# Fitting a minibinder to L-rhamnose mutarotase

The surface our binder covers on bacterial L-rhamnose mutarotase is made of helices and neighboring loops, with aromatic side chains set among many charged ones.

Here is the target: MIQKAFKMKLFEGKEEEYKKRHNEIWPDLVKELKSHGTSKYLIFYDKDTNILFSYIEMENEELWDEIAETDACKKWWAFMKDIMETNPDNSPISVELSNVFNLK

And here is our starting point, a 75-residue minibinder: HYLEELLEKAIELWEEADTDDAENISEIARRIIDKSKEIIEKNGLSEDEQEELREDTSSVISLLFDFYLEEIERN

Co-folded model of the target and the binder:
């Protein structure tokens, strides 16, 4: 099981909207996440910095990367673009975080 | 089925908006979701009816973004 964490940036004042959209996450996106081996996906928010922290568990890194090429993901990115910092292709500007400790 | 009602709302919103702007397209999608919530509240939909409506809403939003993404690729 592969574990990854990322940080992303939400626009100021958009926490409630971010939560609302994810509570109403599109069925087609959920299908793609699950079919590509995603087993856990958590997103945490820091109000002081507007930083979002995601933690993902996945079966395969290559399959995870392929989600970005799906229509469902591209449409979700375009939908979310108005409330967070994004790249020109609408993907969230994100930085992968290093894993520095696992308690077994 | 409420699919036709959702499509009519989407077309109305599309015609009123400047669809070159991502903020406008996301606003249209949010208003389509709000319309589906109104349908649930006004008609007292069962859990099965709500699930069917959720799939219909997702389908309409998917079509909206098909048109949007095709438009920006042409420009």
């Amino acid at each position: 099981m592969i574990q990854k964490a990322f940080k992303m940036k939400l626009f100021e004042g958009k926490e409630e909207e971010y939560k609302k959209r994810h509570n109403e996450i599109w069925p087609d996106l959920v299908k793609e996440l699950k079919s590509h081996g995603t087993s856990k996906y958590l997103i945490f928010y820091d109000k002081d910095t507007n930083i979002l922290f995601s933690y993902i568990e996945m079966e395969n890194e290559e399959l995870w990367d392929e989600i970005a090429e799906t229509d469902a993901c591209k449409k979700w990115w375009a939908f979310m673009k108005d409330i967070m910092e994004t790249n020109p292709d609408n993907s969230p500007i994100s930085v992968e975080l290093s894993n520095v400790f696992n308690l077994k | 089925h409420y699919l036709e009602e959702l499509l009519e709302k989407a077309i109305e919103l599309w015609e009123e908006a400047d669809t070159d702007d991502a903020e406008n397209i996301s606003e249209i999608a949010r208003r389509i979701i709000d319309k589906s919530k109104e349908i649930i509240e006004k008609n007292g939909l069962s859990e099965d009816e709500q699930e069917e409506l959720r799939e219909d809403t997702s389908s309409v939003i998917s079509l909206l973004f098909d048109f949007y993404l095709e438009e920006i690729e042409r420009n």

All the structures are computed, so take every effect on binding as a prediction rather than a measurement. Each design makes replacements in the parent, our best binder so far.

## 1. Position 65

We begin in the binder's third helix, changing phenylalanine 65 to valine. The starting binder has no reliable placement, so we cannot assign Phe65 a partner.

With this replacement, the binder is predicted to bind less tightly. It too lacks a placement, leaving no contacts to explain why.

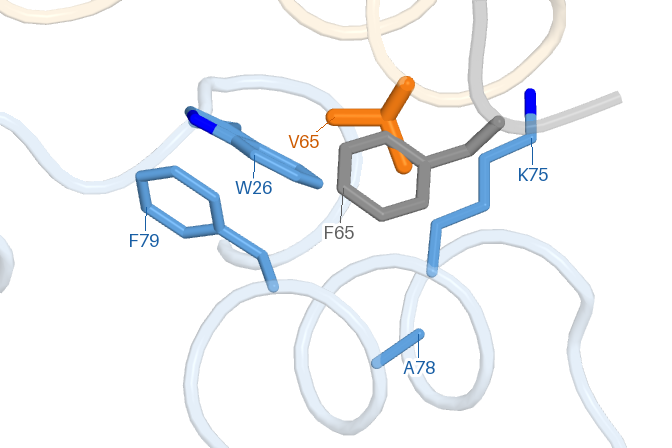
Phenylalanine 65 to valine with target Trp26, Lys75, Ala78 and Phe79; close-ups show old side chains gray, new ones orange and target residues blue. In every panel, a dashed line is a polar contact in that particular model; only those that persist from model to model count as bonds in the text.

## 2. Positions 30, 33, 42 and 60

Next come arginine 30 to leucine, isoleucine 33 to glutamine and lysine 42 to glutamate in helix two, with valine 60 to isoleucine in helix three. None has known contacts.

This is probably a far better binder, and becomes the parent. It now docks convincingly: Leu30 rests against target Arg21 and Phe79, while Gln33 hydrogen-bonds to target Glu24 and Trp26. Glu42 and Ile60 make no consistent contact. Leucine plausibly suits the aromatic surface and avoids facing arginine with arginine, but we cannot credit any single replacement.

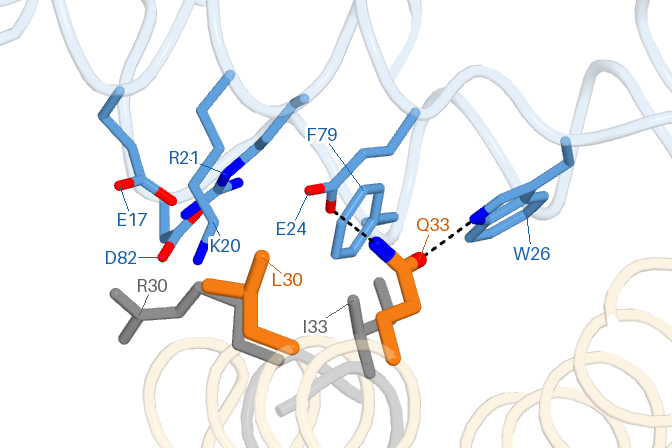
Arginine 30 to leucine and isoleucine 33 to glutamine, with target residues including Arg21, Glu24, Trp26 and Phe79.

## 3. Position 22

Now we change alanine 22 to leucine in helix two, where the alanine touches target Lys81.

Predicted recognition of the target is poorer. Leucine reaches target Ala78 as well as Lys81, so the contacts do not explain the loss.

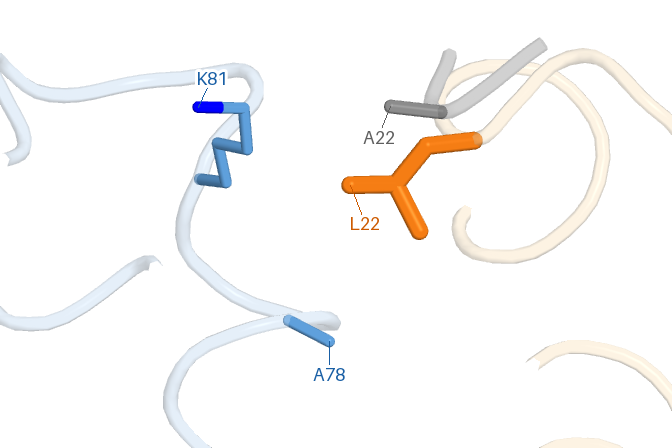
Alanine 22 to leucine, with target Ala78 and Lys81.

## 4. Positions 34 and 69

We pair aspartate 34 to valine with leucine 69 to lysine. Asp34, in helix two, forms a salt bridge with target Lys20, close to the like-charged Glu24. Leu69, in helix three, grazes target Lys75, Ala78 and Asn90.

Computed affinity comes out far behind the parent's, and the docking becomes uncertain. Losing the bridge could be responsible, as could adding positive charge near Lys75.

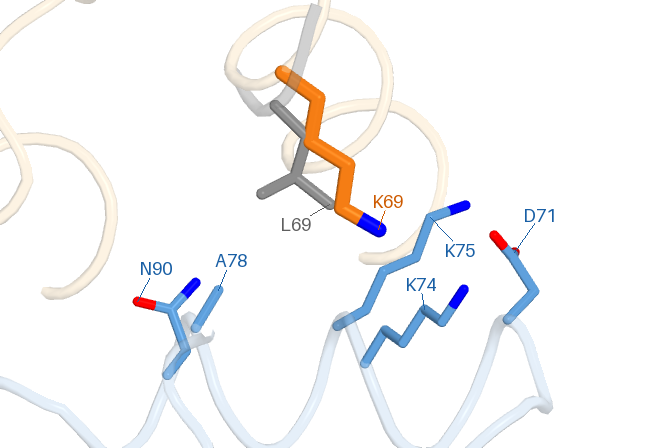
Leucine 69 to lysine, overlaid on the parent's pose, with target residues including Lys75, Ala78 and Asn90.

## 5. Position 34

Consider aspartate 34 to phenylalanine alone, again replacing the partner of target Lys20.

The modeled association is much weaker, with no dependable placement. Both designs that put a hydrophobic group here fail to dock, suggesting that the salt bridge matters despite the nearby Glu24.

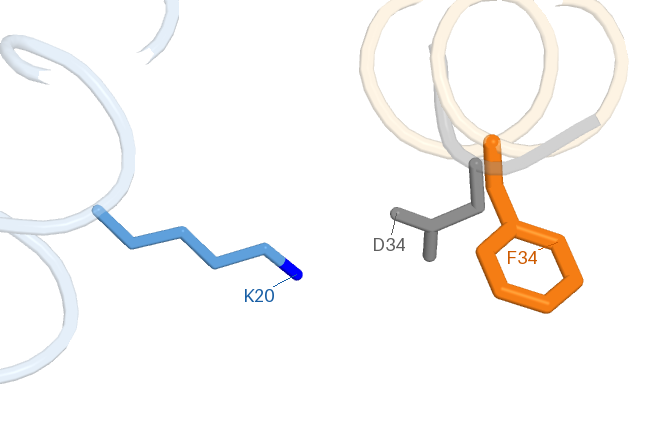
Aspartate 34 to phenylalanine, with target Lys20.

## 6. Position 58

In helix three, we change serine 58 to methionine. The serine lies against target Pro27.

The binder is predicted to bind about as tightly, and we keep the parent. Methionine touches target Trp26 as well as Pro27, so there seems to be room, but little reward for hydrophobic bulk.

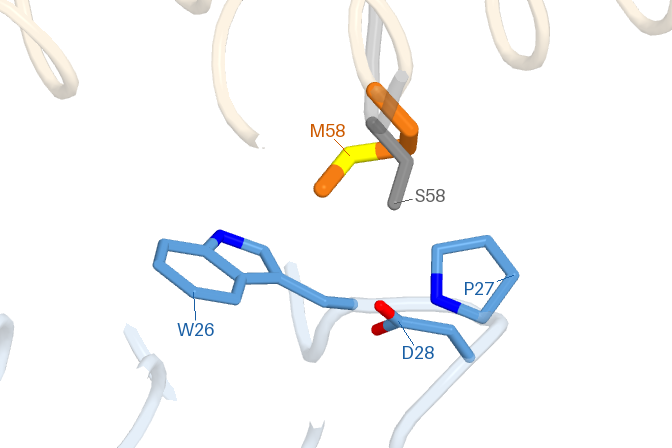
Serine 58 to methionine, with target Trp26, Pro27 and Asp28.

## 7. Position 62

One turn along, we try serine 62 to asparagine. The serine hydrogen-bonds to target Lys75 through both backbone and side chain.

This is probably a worse binder. Asparagine keeps the backbone bond, but its side chain bonds to target Asp28 instead, apparently a poor exchange.

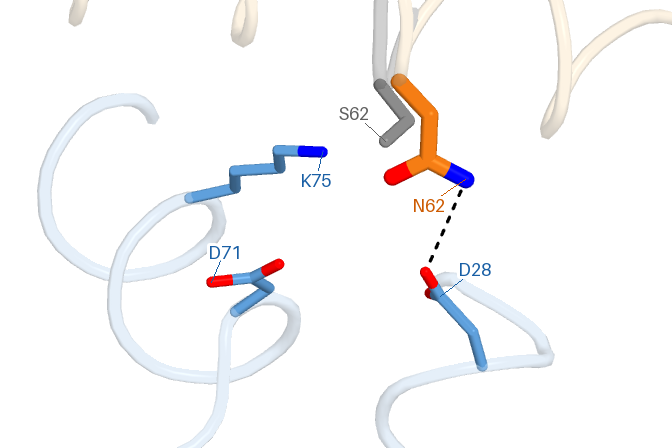
Serine 62 to asparagine, with target Asp28, Asp71 and Lys75.

## 8. Positions 23 and 37

In helix two, we combine glutamate 23 to isoleucine with lysine 37 to leucine. Glu23 brushes target Asp82. Lys37 lies against target Glu24 and forms a salt bridge with it, close to the like-charged Lys20.

Predicted recognition is far poorer, and no clear binding arrangement emerges. The lost bridge is a plausible cause, though either replacement could contribute.

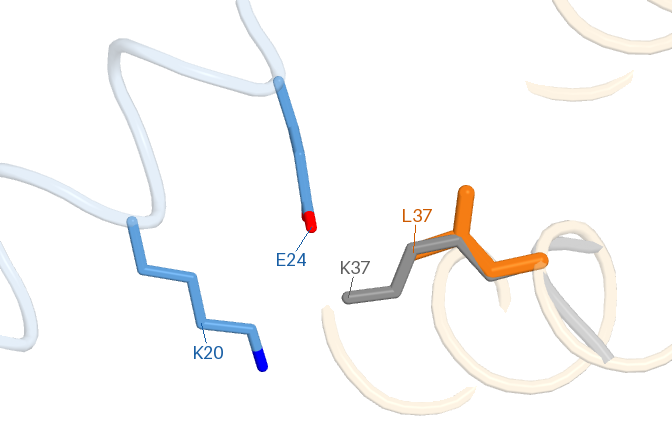
Lysine 37 to leucine, overlaid on the parent's pose, with target Lys20 and Glu24.

## 9. Position 62

Now take serine 62 to glycine, at the residue that bonds twice to target Lys75.

Computed affinity falls behind the parent's. Only the backbone bond survives. Glycine can also loosen a helix, but it shares with asparagine the loss of the side-chain bond to Lys75, the likelier common cause.

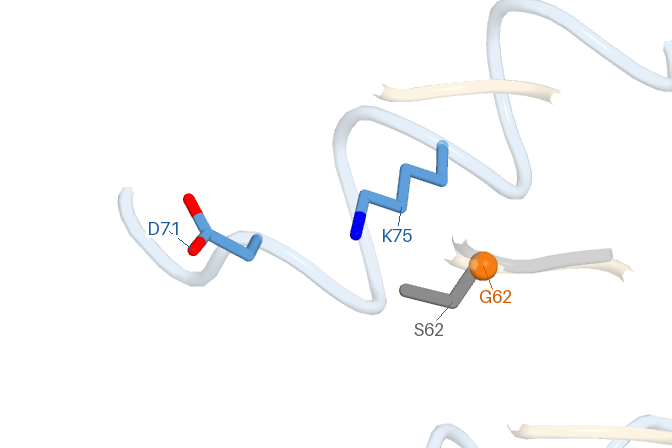
Serine 62 to glycine, with target Asp71 and Lys75.

## 10. Position 65

Here we change phenylalanine 65 to serine. In the present parent, the ring nestles among target Trp26, Lys75, Ala78 and Phe79.

The modeled association is much weaker, and the binder loses its defined position. Serine presumably cannot fill this largely hydrophobic space, which fits the earlier result with the small valine.

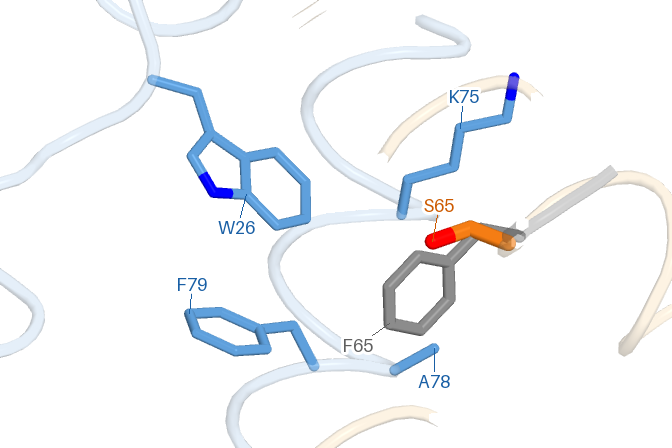
Phenylalanine 65 to serine, overlaid on the parent's pose, with target Trp26, Lys75, Ala78 and Phe79.

## 11. Positions 22 and 58

We combine alanine 22 to leucine with serine 58 to asparagine. The old residues touch target Lys81 and Pro27, respectively.

With both replacements, the binder is predicted to bind more tightly, and becomes the parent. Leu22 again adds contact with target Ala78. Asn58 lies against target Pro27 and Asp28, hydrogen-bonding to the aspartate's backbone and side chain. Since Leu22 alone was unfavorable, these bonds, which methionine did not make, probably supply the gain.

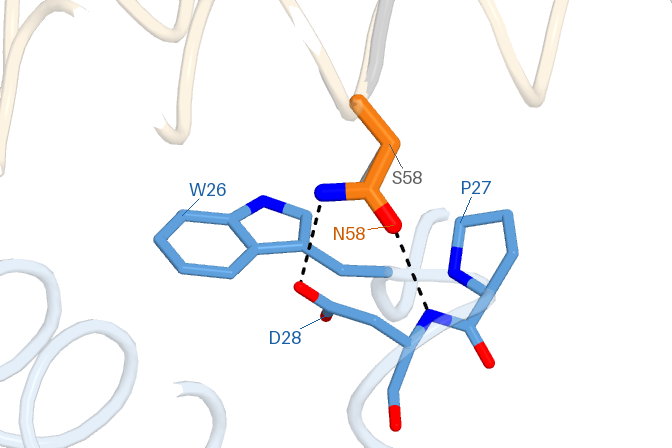
Serine 58 to asparagine, with target Trp26, Pro27 and Asp28.

## 12. Positions 29, 33, 37 and 54

This design changes alanine 29 to valine, glutamine 33 to asparagine and lysine 37 to leucine in helix two, plus arginine 54 to glutamate in helix three. On the target, Ala29 touches Phe79, Gln33 bonds to Glu24 and Trp26, Lys37 pairs with Glu24, and Arg54 skims Pro27.

It is probably a far worse binder, with no trustworthy docking. A shorter amide and a missing charge could cost both links to Glu24, but we cannot separate the four effects.

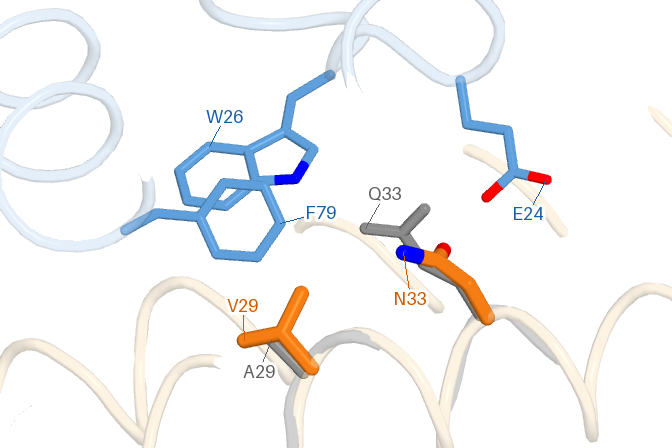
Glutamine 33 to asparagine and alanine 29 to valine, overlaid on the parent's pose, with target Glu24, Trp26 and Phe79.

## 13. Position 23

Next is glutamate 23 to serine. In this parent, the glutamate rests against target Asp82.

Predicted recognition is far poorer. The binder sits differently, with Ser23 making a backbone hydrogen bond to target Lys75. Glutamate may help set the orientation, though its contact with another acid does not tell us how.

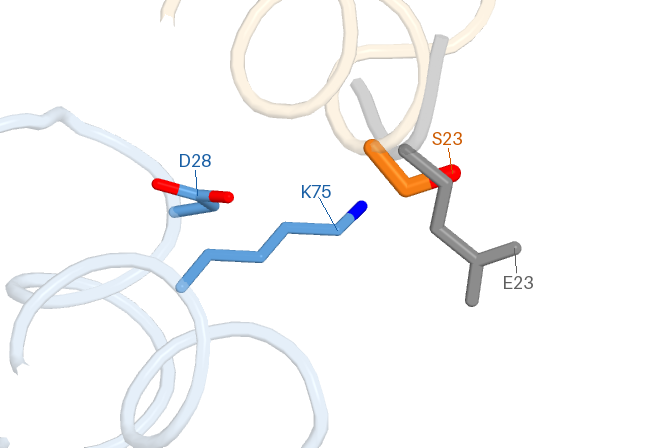
Glutamate 23 to serine, with the parent overlaid on the new pose, beside target Asp28 and Lys75.

## 14. Position 37

We change lysine 37 to arginine, at the salt bridge to target Glu24.

Computed affinity comes out about even, and the parent stays. Arginine keeps the bridge while approaching target Lys20, so either positive side chain seems to serve.

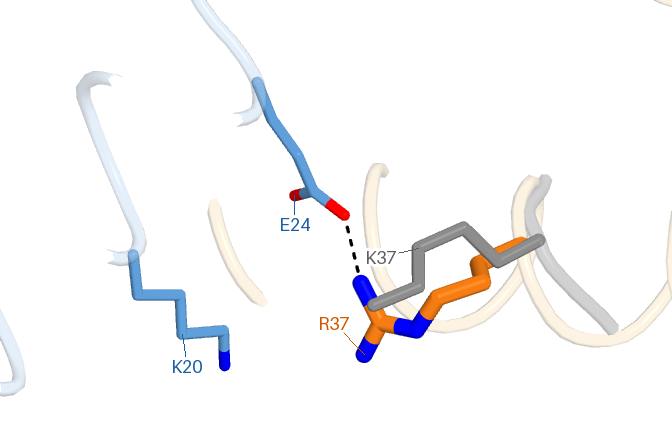
Lysine 37 to arginine, with target Lys20 and Glu24.

## 15. Positions 26 and 37

Now serine 26 to asparagine joins lysine 37 to arginine. Ser26, in helix two, touches target Phe79 and hydrogen-bonds to its backbone; Lys37 pairs with target Glu24.

The modeled association is much weaker. Both new residues keep those contacts, but binder Gln33 loses its bond to target Trp26, and binder Asp34 no longer lies close to Glu24. Arginine alone was neutral, so the larger Asn26 is the suspect, perhaps nudging the helix out of place.

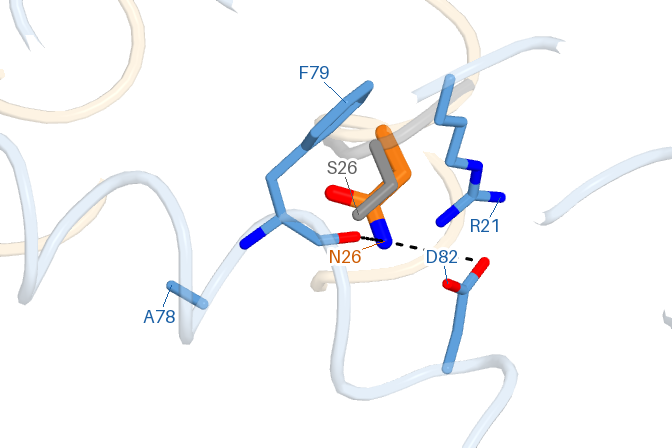
Serine 26 to asparagine, with target Arg21, Ala78, Phe79 and Asp82.

## 16. Position 55

In helix three, we try glutamate 55 to phenylalanine. The glutamate makes only glancing contact with target Pro27.

The binder is predicted to bind far less tightly, with no settled placement. That light contact hardly explains it, though a bulky ring may suit this charged neighborhood poorly.

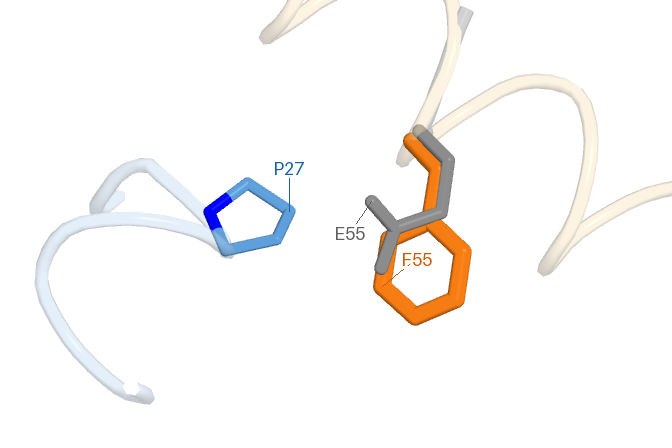
Glutamate 55 to phenylalanine, overlaid on the parent's pose, with target Pro27.

## 17. Positions 23 and 29

We pair glutamate 23 to methionine with alanine 29 to methionine. The old residues touch target Asp82 and Phe79, respectively.

This is probably a far worse binder, and its position is unresolved. Met29 might crowd Phe79, but every design replacing Glu23 has fared badly, so that loss could suffice.

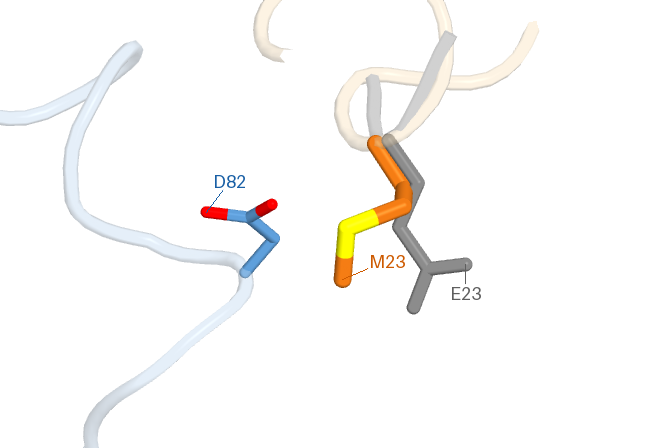
Glutamate 23 to methionine, overlaid on the parent's pose, with target Asp82.

## 18. Position 69

Here we change leucine 69 to phenylalanine. The leucine just reaches target Lys75 and Ala78.

Predicted recognition is better, and this becomes the parent. The ring lightly touches those two residues and target Lys74. Elsewhere, binder Glu55 settles against target Pro27, and binder Glu23 comes close to the like-charged Asp82. The ring's contacts are slight, so the benefit may come from a subtle reseating.

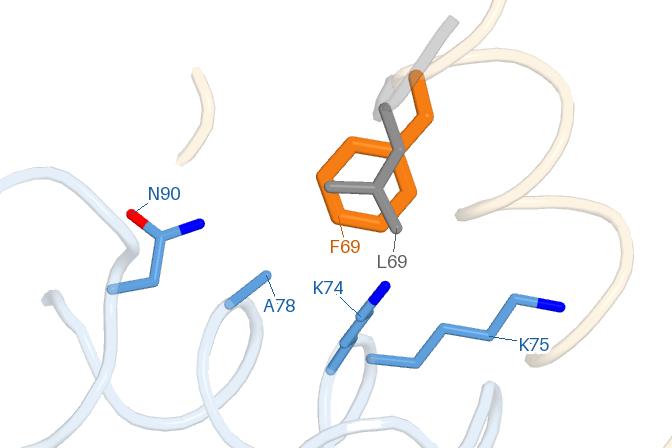
Leucine 69 to phenylalanine, with target Lys74, Lys75, Ala78 and Asn90.

## 19. Positions 37 and 65

We combine lysine 37 to methionine with phenylalanine 65 to tyrosine. Lys37 pairs with target Glu24, and Phe65 sits among target Trp26, Lys75, Ala78 and Phe79.

Computed affinity comes out far behind, and no reliable docking remains. Methionine cannot form the salt bridge, and tyrosine may bury a hydroxyl unfavorably; either could be responsible.

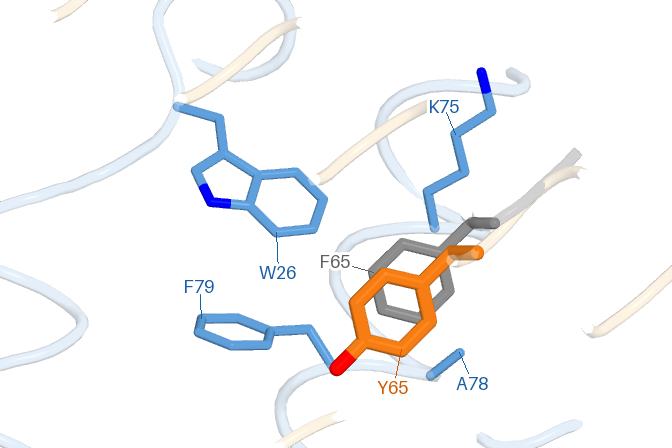
Phenylalanine 65 to tyrosine, overlaid on the parent's pose, with target Trp26, Lys75, Ala78 and Phe79.

## What this target wants

Our best binder is design 18, predicted to bind far better than the start: HYLEELLEKAIELWEEADTDDLENISEIALRIQDKSKEIIEENGLSEDEQEELREDTNSIISLLFDFYFEEIERN

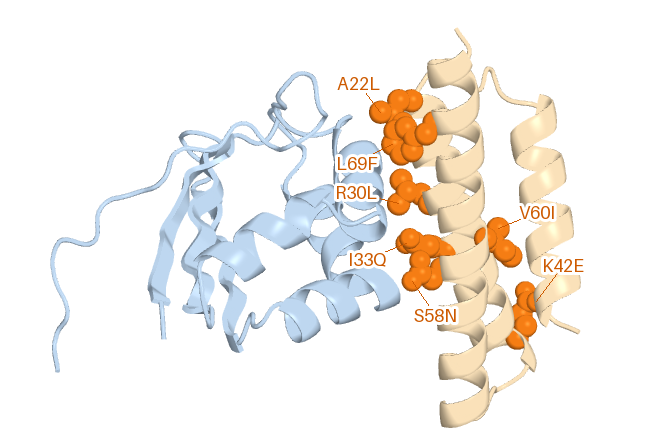
The final complex, target pale blue and binder pale orange, with side chains that differ from the start as orange spheres.

The predictions favor a hydrophobic center, with binder Phe65, Ile61, Leu30 and Ala29 covering target Trp26 and Phe79, and phenylalanine over leucine at peripheral position 69.

Around it, they favor well-matched polar groups. Binder Ser26 bonds to the target's Phe79 backbone, Gln33 to Glu24 and Trp26, Asn58 to Asp28, and Ser62 to Lys75. The binder needs an acid at 34 for target Lys20, and lysine or arginine at 37 for Glu24. In the final model, binder Glu55 and Asp66 also pair with target Lys31 and Lys75.

The predictions argue against shrinking Phe65, enlarging Ser26, replacing Ser62, or trading salt bridges for hydrophobic groups. They also favor keeping Glu23 and Glu55, whose contacts looked modest when they were replaced.